The antibody covers a mostly greasy patch of its target, built from one face of a helix, where methionine, leucine, tyrosine and valine side chains lie exposed beside glutamates. Next to the helix runs a loop rich in proline and alanine with an aspartate in it, and further out are a histidine, a second aspartate and more loop. The target is the NifX family iron-molybdenum cluster-binding protein from Thermoproteus, possibly only one domain of it. The structures and the verdicts below were all computed; nothing was measured.

Target sequence: MELGITASADGYVFPGHFAHADKFYIYEYDGRGVRLVEVRENPLSRASDLDTEGHAHVGPRAHGVAKYSWLRENALPDVEVIIATAACQTSVDYFTSEGVRVLFTDPAPINMLEKYMGENAEELNRVLGYAD

Starting antibody, heavy-chain then light-chain variable domain: VH: DVQLQESGPSLVKPSQTLSLTCSVTGDPVFFVTWSWIRKFPGNRLEYMGYVFYQGYTGYNPSLKSRISITRDTSKNQYYLDLNSVTTEDTATYYCANFLYNYWGQGTLVTVSA VL: DIVLTQSPATLSVTPGNSVSLSCRASQSVGDVLHWYQQKSHESPRLLIKYANERASGIPSRFRGRGRGTRFRLSINSVETEDFGMYFCQQSLQYVPTFGGGTKLEIK

Predicted starting complex, target first:
């Protein structure tokens, strides 16, 4: 199971809406712990104010669903669970309709979330519905 | 659905330790902090602190020398200890999680001789 | 610490009229600012999250706006059930902080 945690450049969970995060930390989750696979730059992080004029600089010239579809295809095609501090309802609805779960986290260092997931995997499995 | 319930004494004497329990029931949640907030008689709100995971806490600097927030995972309970209380600590105390907007009903604690 | 200053401290309004409440931050909080309502003997109720997103079940007469250091909560056509305290809260910088509140009361 592939998890994507939204992050700031300094290795903390991004405190705002996930589409504005600096990076995505990609983990493989095996039901017992997580292993960091990749750290991806967010292609949308360079665009100032993604929800105003200038949206044409981000993938297809689109708002709402089309923006999130583009983000999924170009940055998160393998991700089954997004872990973020915030997301607007449009993004949650889109990712949910595509079978991608959005879990929310309070702010924390990414390495603390790694430890927490490994030490509490039984509870995480119930939250995710993870079997195997 | 998650429910929060504060419990503890309603009256505490000055210089003692105020100790409260937050009991959490209902569906499991993950990646959440459990917070303590208080409302003073003048209707001001103060964020006191949180626990995310045992050993990962954060406290309001104004309380840092007096406050401790801990958890007991086996009981799904979270605890507030506030040392050396004065009458200025008289407030309604809430446990909460902001991420999912869960709040307890609040418990009034009066600090009086 | 990020200080949130709310104004006015008290706002008197006749039901049916509209009001606007102000919250100013001592430094930028981006859009990580939330609005709560608290009525007597009740727990705080989340109204607006992330400056402009209504929480689940919140009537459309509540509207938030702002970014950076200046934020407003608007209540269009105030109803009798809207009277009480209103607080802004930032959670960009942990530990979160609350504003001093605005009391909305019947004129």
């Amino acid at each position: 199971m592939e998890l994507g945690i939204t992050a700031s450049a300094d290795g903390y969970v991004f405190p705002g809406h996930f589409a504005h995060a600096d990076k995505f930390y990609i983990y493989e989750y095996d039901g017992r712990g997580v292993r960091l696979v990749e750290v991806r730059e967010n292609p949308l992080s360079r665009a100032s104010d993604l929800d105003t004029e200038g949206h044409a600089h981000v993938g297809p010239r689109a708002h709402g669903v089309a923006k999130y579809s583009w983000l999924r295809e170009n940055a998160l095609p393998d991700v089954e669970v997004i872990i973020a501090t915030a997301a607007c309802q449009t993004s949650v609805d889109y990712f949910t309709s595509e079978g991608v779960r959005v879990l929310f986290t309070d702010p924390a260092p990414i390495n603390m979330l790694e430890k927490y997931m490994g030490e509490n995997a039984e509870e995480l499995n119930r939250v995710l519905g993870y079997a195997d | 659905d998650v429910q929060l319930q504060e419990s503890g004494p309603s009256l505490v004497k000055p210089s003692q330790t105020l100790s409260l329990t937050c009991s959490v029931t209902g569906d499991p949640v993950f990646f959440v902090t459990w917070s303590w907030i208080r409302k003073f008689p003048g209707n001001r709100l103060e964020y006191m602190g949180y626990v995310f995971y045992q050993g990962y806490t954060g406290y309001n600097p104004s309380l840092k020398s007096r406050i401790s927030i801990t958890r007991d995972t086996s009981k799904n309970q979270y605890y507030l200890d506030l040392n050396s209380v004065t009458t200025e600590d008289t407030a309604t105390y809430y446990c909460a999680n902001f991420l999912y907007n869960y709040w307890g009903q609040g418990t009034l604690v009066t600090v009086s001789a | 610490d990020i200080v949130l200053t709310q104004s006015p401290a008290t706002l008197s309004v006749t039901p049916g009229n509209s009001v606007s409440l102000s919250c100013r931050a001592s430094q930028s909080v981006g859009d990580v600012l939330h609005w709560y309502q608290q009525k007597s003997h009740e727990s705080p109720r989340l109204l607006i999250k992330y400056a402009n997103e209504r929480a689940s079940g919140i009537p459309s007469r509540f509207r938030g706006r702002g970014r950076g250091t200046r934020f407003r909560l608007s209540i269009n056509s105030v109803e009798t059930e809207d009277f009480g305290m209103y607080f802004c809260q930032q959670s960009l910088q942990y530990v979160p902080t609350f504003g001093g509140g605005t009391k909305l009361e019947i004129k």

Binder residues are counted straight along each chain, not by an antibody numbering scheme. In the starting model, heavy-chain F30, F31, F52 and Y53 lay against the target's helix, around M112, L113, Y116 and E119. Heavy-chain T33 and N97 hydrogen-bonded to the target's D106, and Y56 covered P109 and M112. The light chain sat at the other edge, with Y50 and E53 at H17, L92 at P15 and Y94 at P107. Each round below was compared with the template, meaning the best design so far.

The first round paired heavy-chain L99P with light-chain V32I. L99, in the third heavy-chain loop, lay against the target's F104, T105 and D106, while V32 only grazed P15. Heavy-chain L99P + light-chain V32I was likely a setback, and a large one by prediction, so the starting design remained the template. The model found no placement of the altered antibody it could trust, which leaves no new contacts to read. With two residues changed at once, the fault could not be assigned to either.

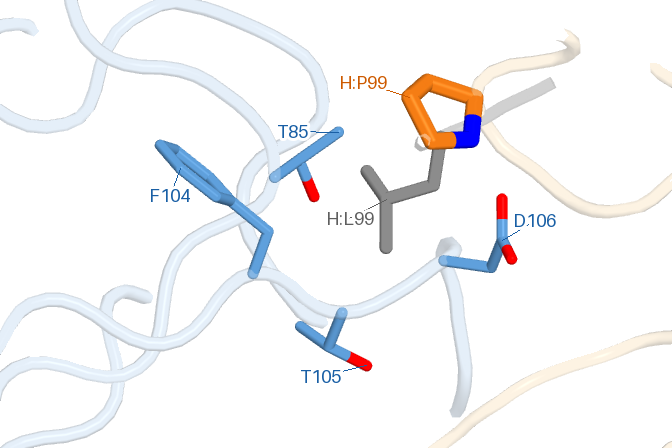
Heavy-chain L99P laid onto the starting design's pose, with the old side chain in gray, the new one in orange and the target's T85, F104, T105 and D106 in blue. These views use one predicted model apiece and draw its polar contacts as dashes; the description keeps to bonds found in a majority of the models.

The next round put a different residue at the same place, heavy-chain L99R, against the same starting contacts with F104, T105 and D106. Heavy-chain L99R in the binder was predicted to strengthen binding to the target, and it became the new template. R99 formed a salt bridge, a pairing of opposite charges, with D106. Its side chain also hydrogen-bonded to the backbone of T85 and T105 and lay against T85 and F104. The likely reason is charge: leucine could offer the aspartate nothing, whereas arginine could pair with it.

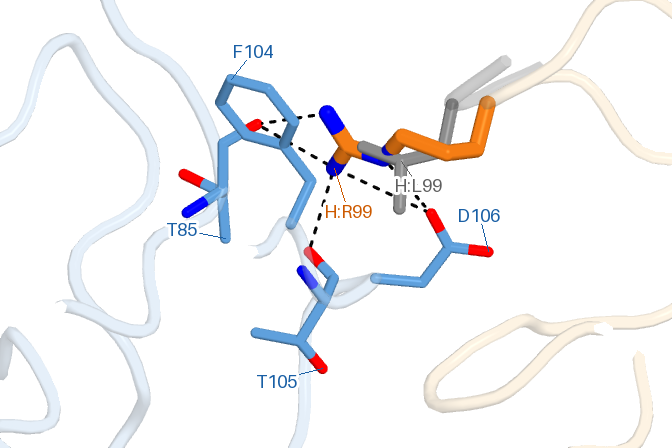
Heavy-chain L99R beside the target's T85, F104, T105 and D106.

A triple substitution followed: heavy-chain F30I + Y53L + R99N. In the template F30 spread over Y116, M117, N120, E123, L124 and V127 of the target, Y53 rested on M112 and Y116, and R99 held the contacts just described. Predicted standing of the set against the template: it underperformed, and the template was kept. I30 still met Y116, E123 and V127, and L53 met L113 and Y116. N99 hydrogen-bonded to D106 and to the backbone of T105, but being neutral it could form no salt bridge. That lost charge pairing may have contributed, though the three changes could not be separated.

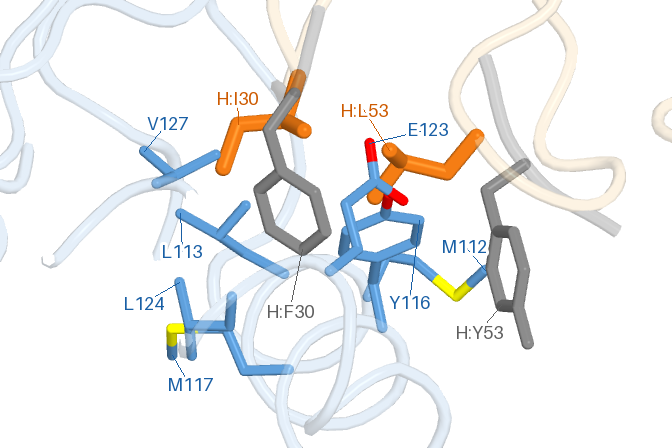
Heavy-chain F30I and Y53L facing the target's M112, L113, Y116, M117, E123, L124 and V127.

Attention then passed to the light chain, with Y50R + Y94F. Y50 had covered the target's H17 and A86, and Y94 had covered P107. Light-chain Y50R + Y94F was likely a severe setback, and the template was unchanged. Once more the computed complex did not settle into a reliable arrangement. The contacts therefore give no explanation, and the blame stays shared between the two positions.

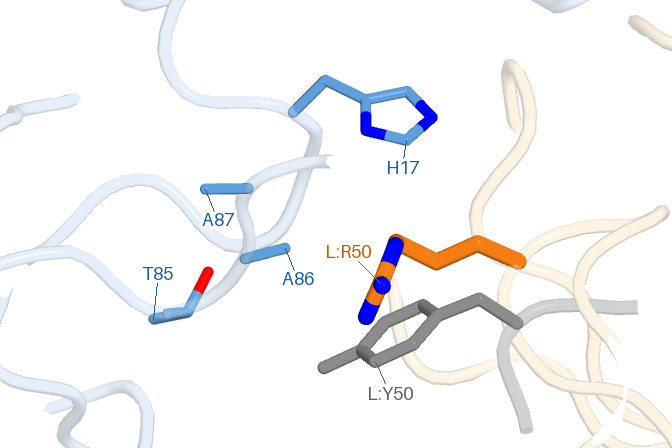
Light-chain Y50R near the target's H17, T85, A86 and A87.

Heavy-chain F52A was tested alone. F52, in the second heavy-chain loop, touched the target's D106, A108, M112, L113 and Y116. Heavy-chain F52A in the binder was predicted to weaken binding to the target, so the template stood. A52 kept no lasting contact, and the whole antibody shifted, bringing light-chain V32 against P15. Size is the probable reason: alanine is too small to cover the greasy surface that phenylalanine had covered.

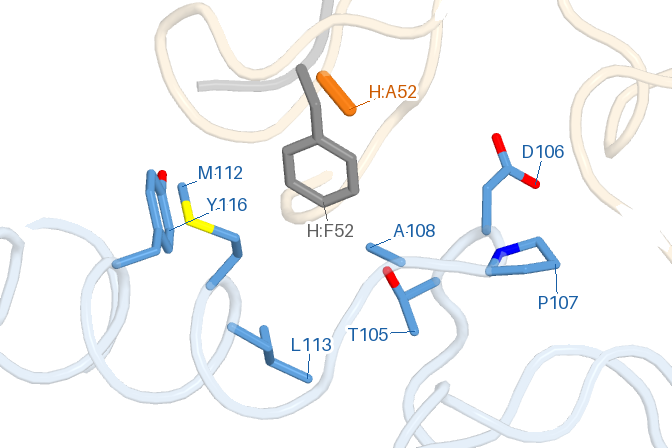
Heavy-chain F52A near the target's T105, D106, P107, A108, M112, L113 and Y116.

Heavy-chain F31V came next. F31 reached I83, T105, L113, Y116, M117 and L124 of the target, and its backbone hydrogen-bonded to the backbone of D106. Predicted standing against the template: F31V underperformed, and it was not carried forward. V31 only brushed Y116. The antibody moved, with heavy-chain F30 gaining L103 and Y53 gaining K115, but these did not make up the difference. The loss probably reflects the greasy contact that the smaller valine gave up.

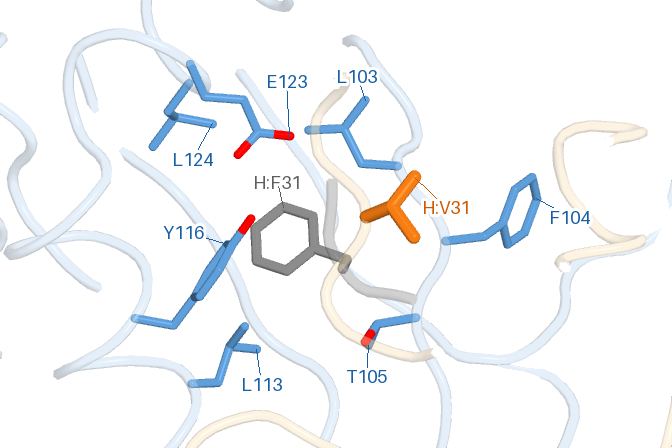
Heavy-chain F31V among the target's L103, F104, T105, L113, Y116, E123 and L124.

On the light chain, D31Y was tried at a residue that hydrogen-bonded to the target's H17. Light-chain D31Y was likely a wash, about level with the template, which was retained. Y31 lay against G16, and its side chain hydrogen-bonded to the backbone of H17. One polar contact seems to have been exchanged for another of similar worth.

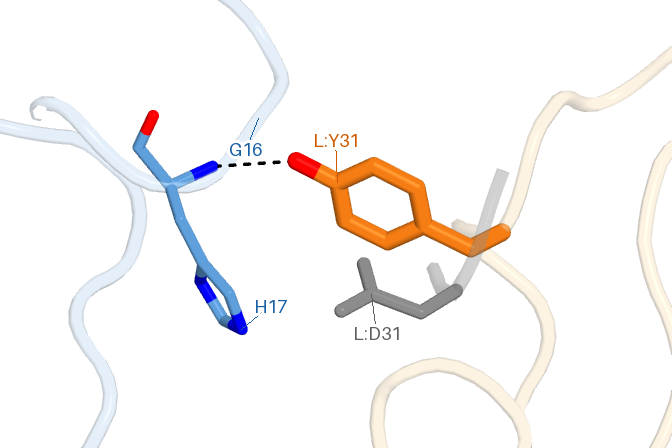
Light-chain D31Y beside the target's G16 and H17.

Heavy-chain F31I returned to the residue that bridged I83, T105, the helix and D106. Heavy-chain F31I in the binder was predicted to weaken binding to the target, and the template remained in place. I31 made only slight contact with D106. As the antibody shifted, F30 gained I83 and T105 but left E123, F52 left L113, and R99 lost its bond to the backbone of T105. Isoleucine is greasy too, so greasiness alone was apparently not enough here; the contacts show what was lost, not why the side chain failed to settle.

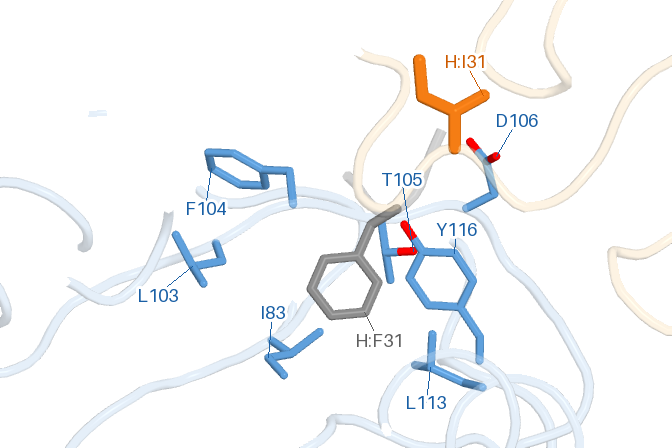
Heavy-chain F31I among the target's I83, L103, F104, T105, D106, L113 and Y116.

Heavy-chain Y100R altered the neighbor of R99, a tyrosine in only marginal contact with the target's F104. Predicted standing against the template: Y100R underperformed, leaving the template as it was. Yet R100 formed a salt bridge with D106. Heavy-chain F31 also gained F104, light-chain V32 gained P15, and the light-chain Y50 side chain hydrogen-bonded to the backbone of P15. D106 already had R99 as a partner, so a second positive charge may have been redundant, but the contacts do not account for an actual loss.

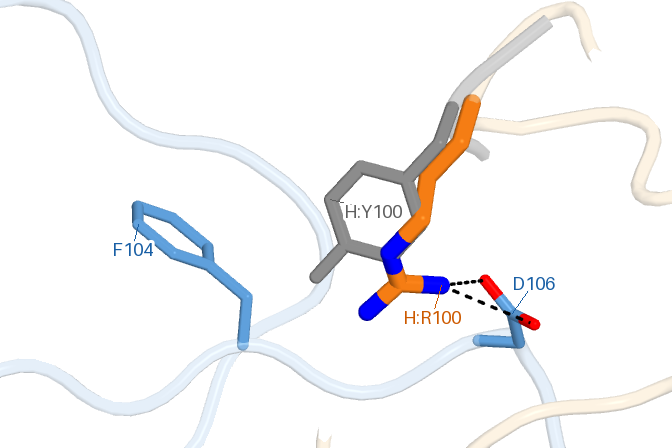
Heavy-chain Y100R near the target's F104 and D106, with the old binder laid onto the new pose.

At the same position, heavy-chain Y100W swapped one aromatic residue for a larger one, again starting from that marginal contact with F104. Heavy-chain Y100W was likely a setback, and the template was kept. W100 held no lasting contact. Elsewhere, heavy-chain Y50 gained a hydrogen bond to the target's Y12, N97 gained one to D106, and light-chain Y50 met G16. Nothing in these contacts explains the poorer prediction.

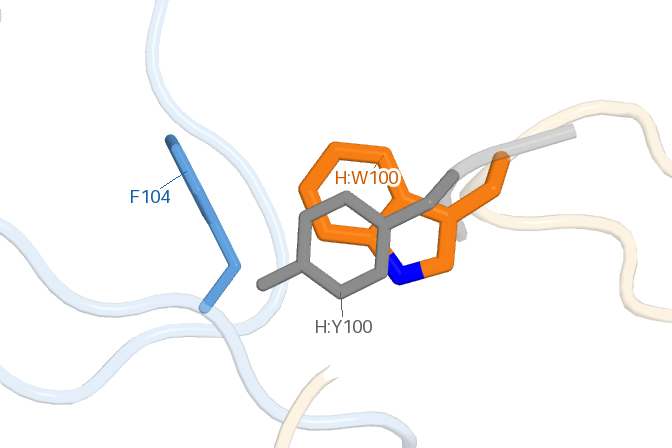
Heavy-chain Y100W near the target's F104.

Heavy-chain R99P then stood alone, replacing the arginine that paired with D106 and bonded to the backbone of T85 and T105. Heavy-chain R99P in the binder was predicted to weaken binding to the target, by a wide margin, so R99 stayed in the template. No dependable arrangement of the complex emerged. Missing charge is unlikely to be the whole story, since the uncharged L99 of the starting design gave a settled model. Proline's rigid ring probably suits this loop badly.

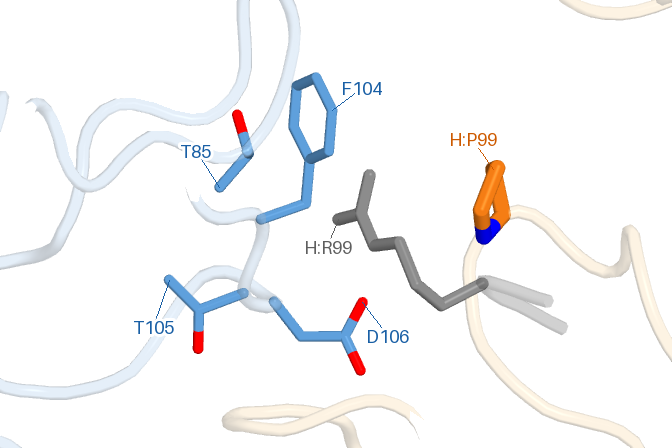
Heavy-chain R99P beside the target's T85, F104, T105 and D106.

The following round joined heavy-chain F31L to light-chain E53W. F31 had its broad contacts from I83 to L124 and its backbone bond to D106; E53 lightly met H17. Predicted standing of the pair against the template: it matched, and the template was not replaced. L31 kept T105, Y116 and the backbone bond to D106, and added L103. W53 covered H17, A87 and C88, while heavy-chain F52 lost M112 and L113. The tryptophan's added contact may have offset losses on the heavy chain, but the pair cannot be split.

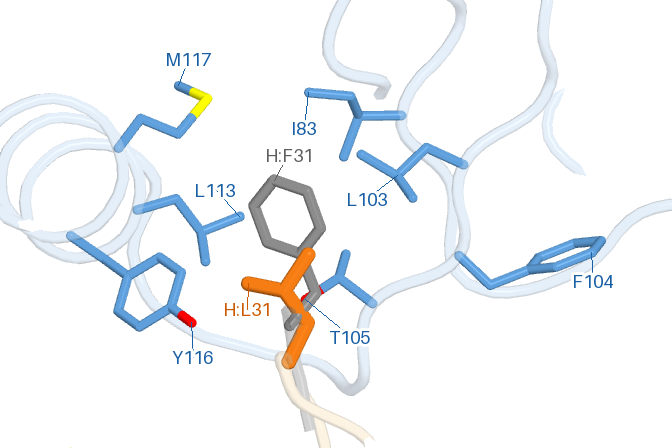
Heavy-chain F31L among the target's I83, L103, F104, T105, L113, Y116 and M117.

Another triple set combined heavy-chain F30I with light-chain D31E + Y94R. F30 spread across the target's helix from Y116 to V127, D31 hydrogen-bonded to H17, and Y94 rested on P107. Heavy-chain F30I + light-chain D31E + Y94R was likely an improvement, and all three substitutions entered the template. I30 kept Y116, E123 and V127, while E31 had only slight contact with H17. R94 formed a salt bridge with D10 and lay against Y12. That new charge pairing is the most visible gain, though the prediction belongs to the whole set.

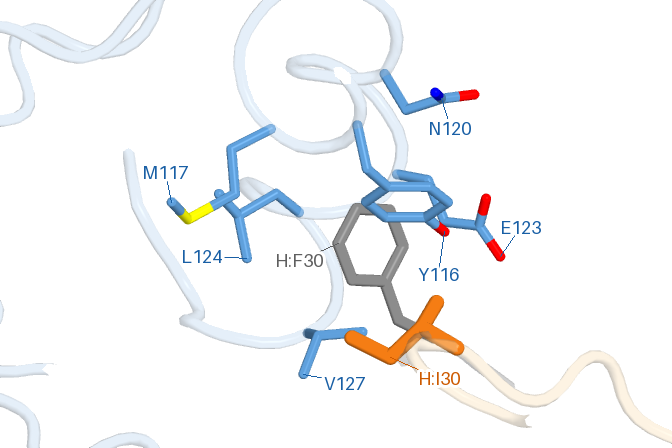
Heavy-chain F30I facing the target's Y116, M117, N120, E123, L124 and V127.

Heavy-chain G58E + light-chain A55V changed two residues that had no lasting contact with the target. Heavy-chain G58E + light-chain A55V in the binder was predicted to strengthen binding to the target, and both were carried forward in a new template. E58 only skimmed Y12, V55 still touched nothing, and heavy-chain R99 added contact with T105. Changes this small do not explain the gain, and neither substitution can be credited alone.

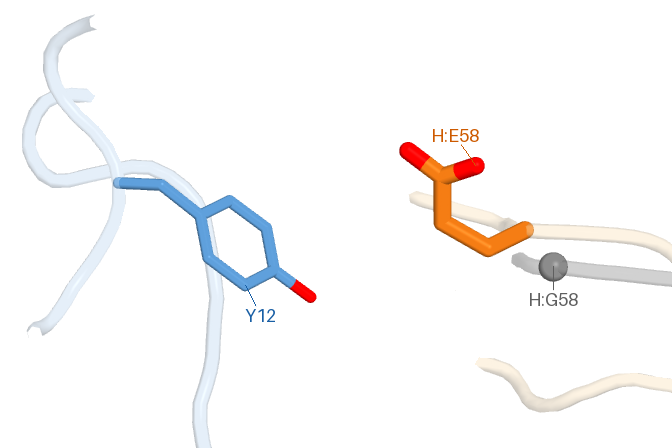
Heavy-chain G58E near the target's Y12.

Next came heavy-chain F52N + light-chain E31F. F52 covered the target's A108, M112 and L113, and E31 now hydrogen-bonded to both the side chain and the backbone of H17. Predicted standing of the pair against the template: it underperformed badly, and the template survived. N52 scarcely met A108, and F31 on the light chain turned to H20. Heavy-chain Q54 gained M112 and R99 gained T85, but I30 lost V127, and Y53 lost K115 and its hydrogen bond to E119. A likely reason is polarity, since a small polar asparagine suits a greasy surface poorly, though the light-chain change may share the blame.

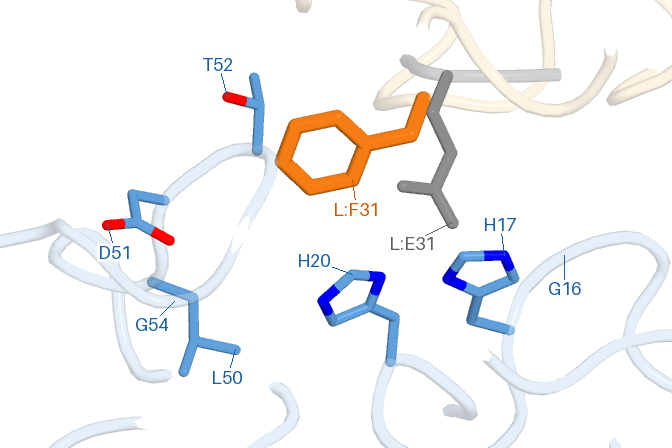
Light-chain E31F near the target's G16, H17, H20, L50, D51, T52 and G54.

The overall best was therefore the template built in the G58E + A55V round. It carried heavy-chain F30I, G58E and L99R with light-chain D31E, A55V and Y94R, and it was predicted to be far better than the starting design.

Final antibody, heavy-chain then light-chain variable domain: VH: DVQLQESGPSLVKPSQTLSLTCSVTGDPVIFVTWSWIRKFPGNRLEYMGYVFYQGYTEYNPSLKSRISITRDTSKNQYYLDLNSVTTEDTATYYCANFRYNYWGQGTLVTVSA VL: DIVLTQSPATLSVTPGNSVSLSCRASQSVGEVLHWYQQKSHESPRLLIKYANERVSGIPSRFRGRGRGTRFRLSINSVETEDFGMYFCQQSLQRVPTFGGGTKLEIK

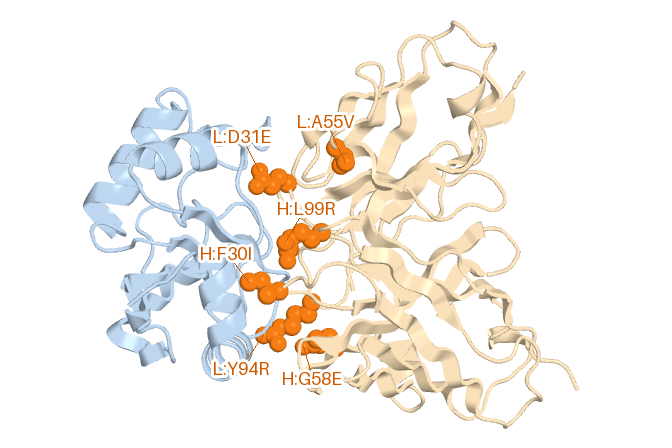
The whole final complex, with the target in pale blue, the binder in pale orange and the side chains that differ from the start as orange spheres.

What the predictions favored was a greasy center with charged partners around it. Against the helix and the neighboring loop, heavy-chain positions 31 and 52 called for large greasy side chains. Phenylalanine served at both: valine and isoleucine fell short at 31, and alanine did at 52. Leucine at 31 held level only alongside E53W, and asparagine at 52 failed only in a pair. Position 30 was less clear, since isoleucine appeared in both a losing and a winning set.

Near D106, heavy-chain position 99 favored arginine over leucine, and proline was to be avoided, having failed badly there even alone. Tyrosine was best left at position 100, where arginine and tryptophan both did worse for reasons the contacts do not show. Heavy-chain T33 and N97 also hydrogen-bonded to D106 in the final model, but neither was ever varied.

On the light chain, arginine at 94 was a promising partner for D10, though it was tested only within a set. Position 31 favored a side chain able to hydrogen-bond at H17: aspartate and tyrosine came out level, glutamate belonged to a winning set, and phenylalanine to a losing pair. Tyrosine at 50 was the cautious choice, because arginine there was part of a pair that failed badly. For this target, then, the predictions favored keeping the greasy contacts on the helix, placing positive charge where D106 and D10 could meet it, and keeping proline out of heavy-chain position 99.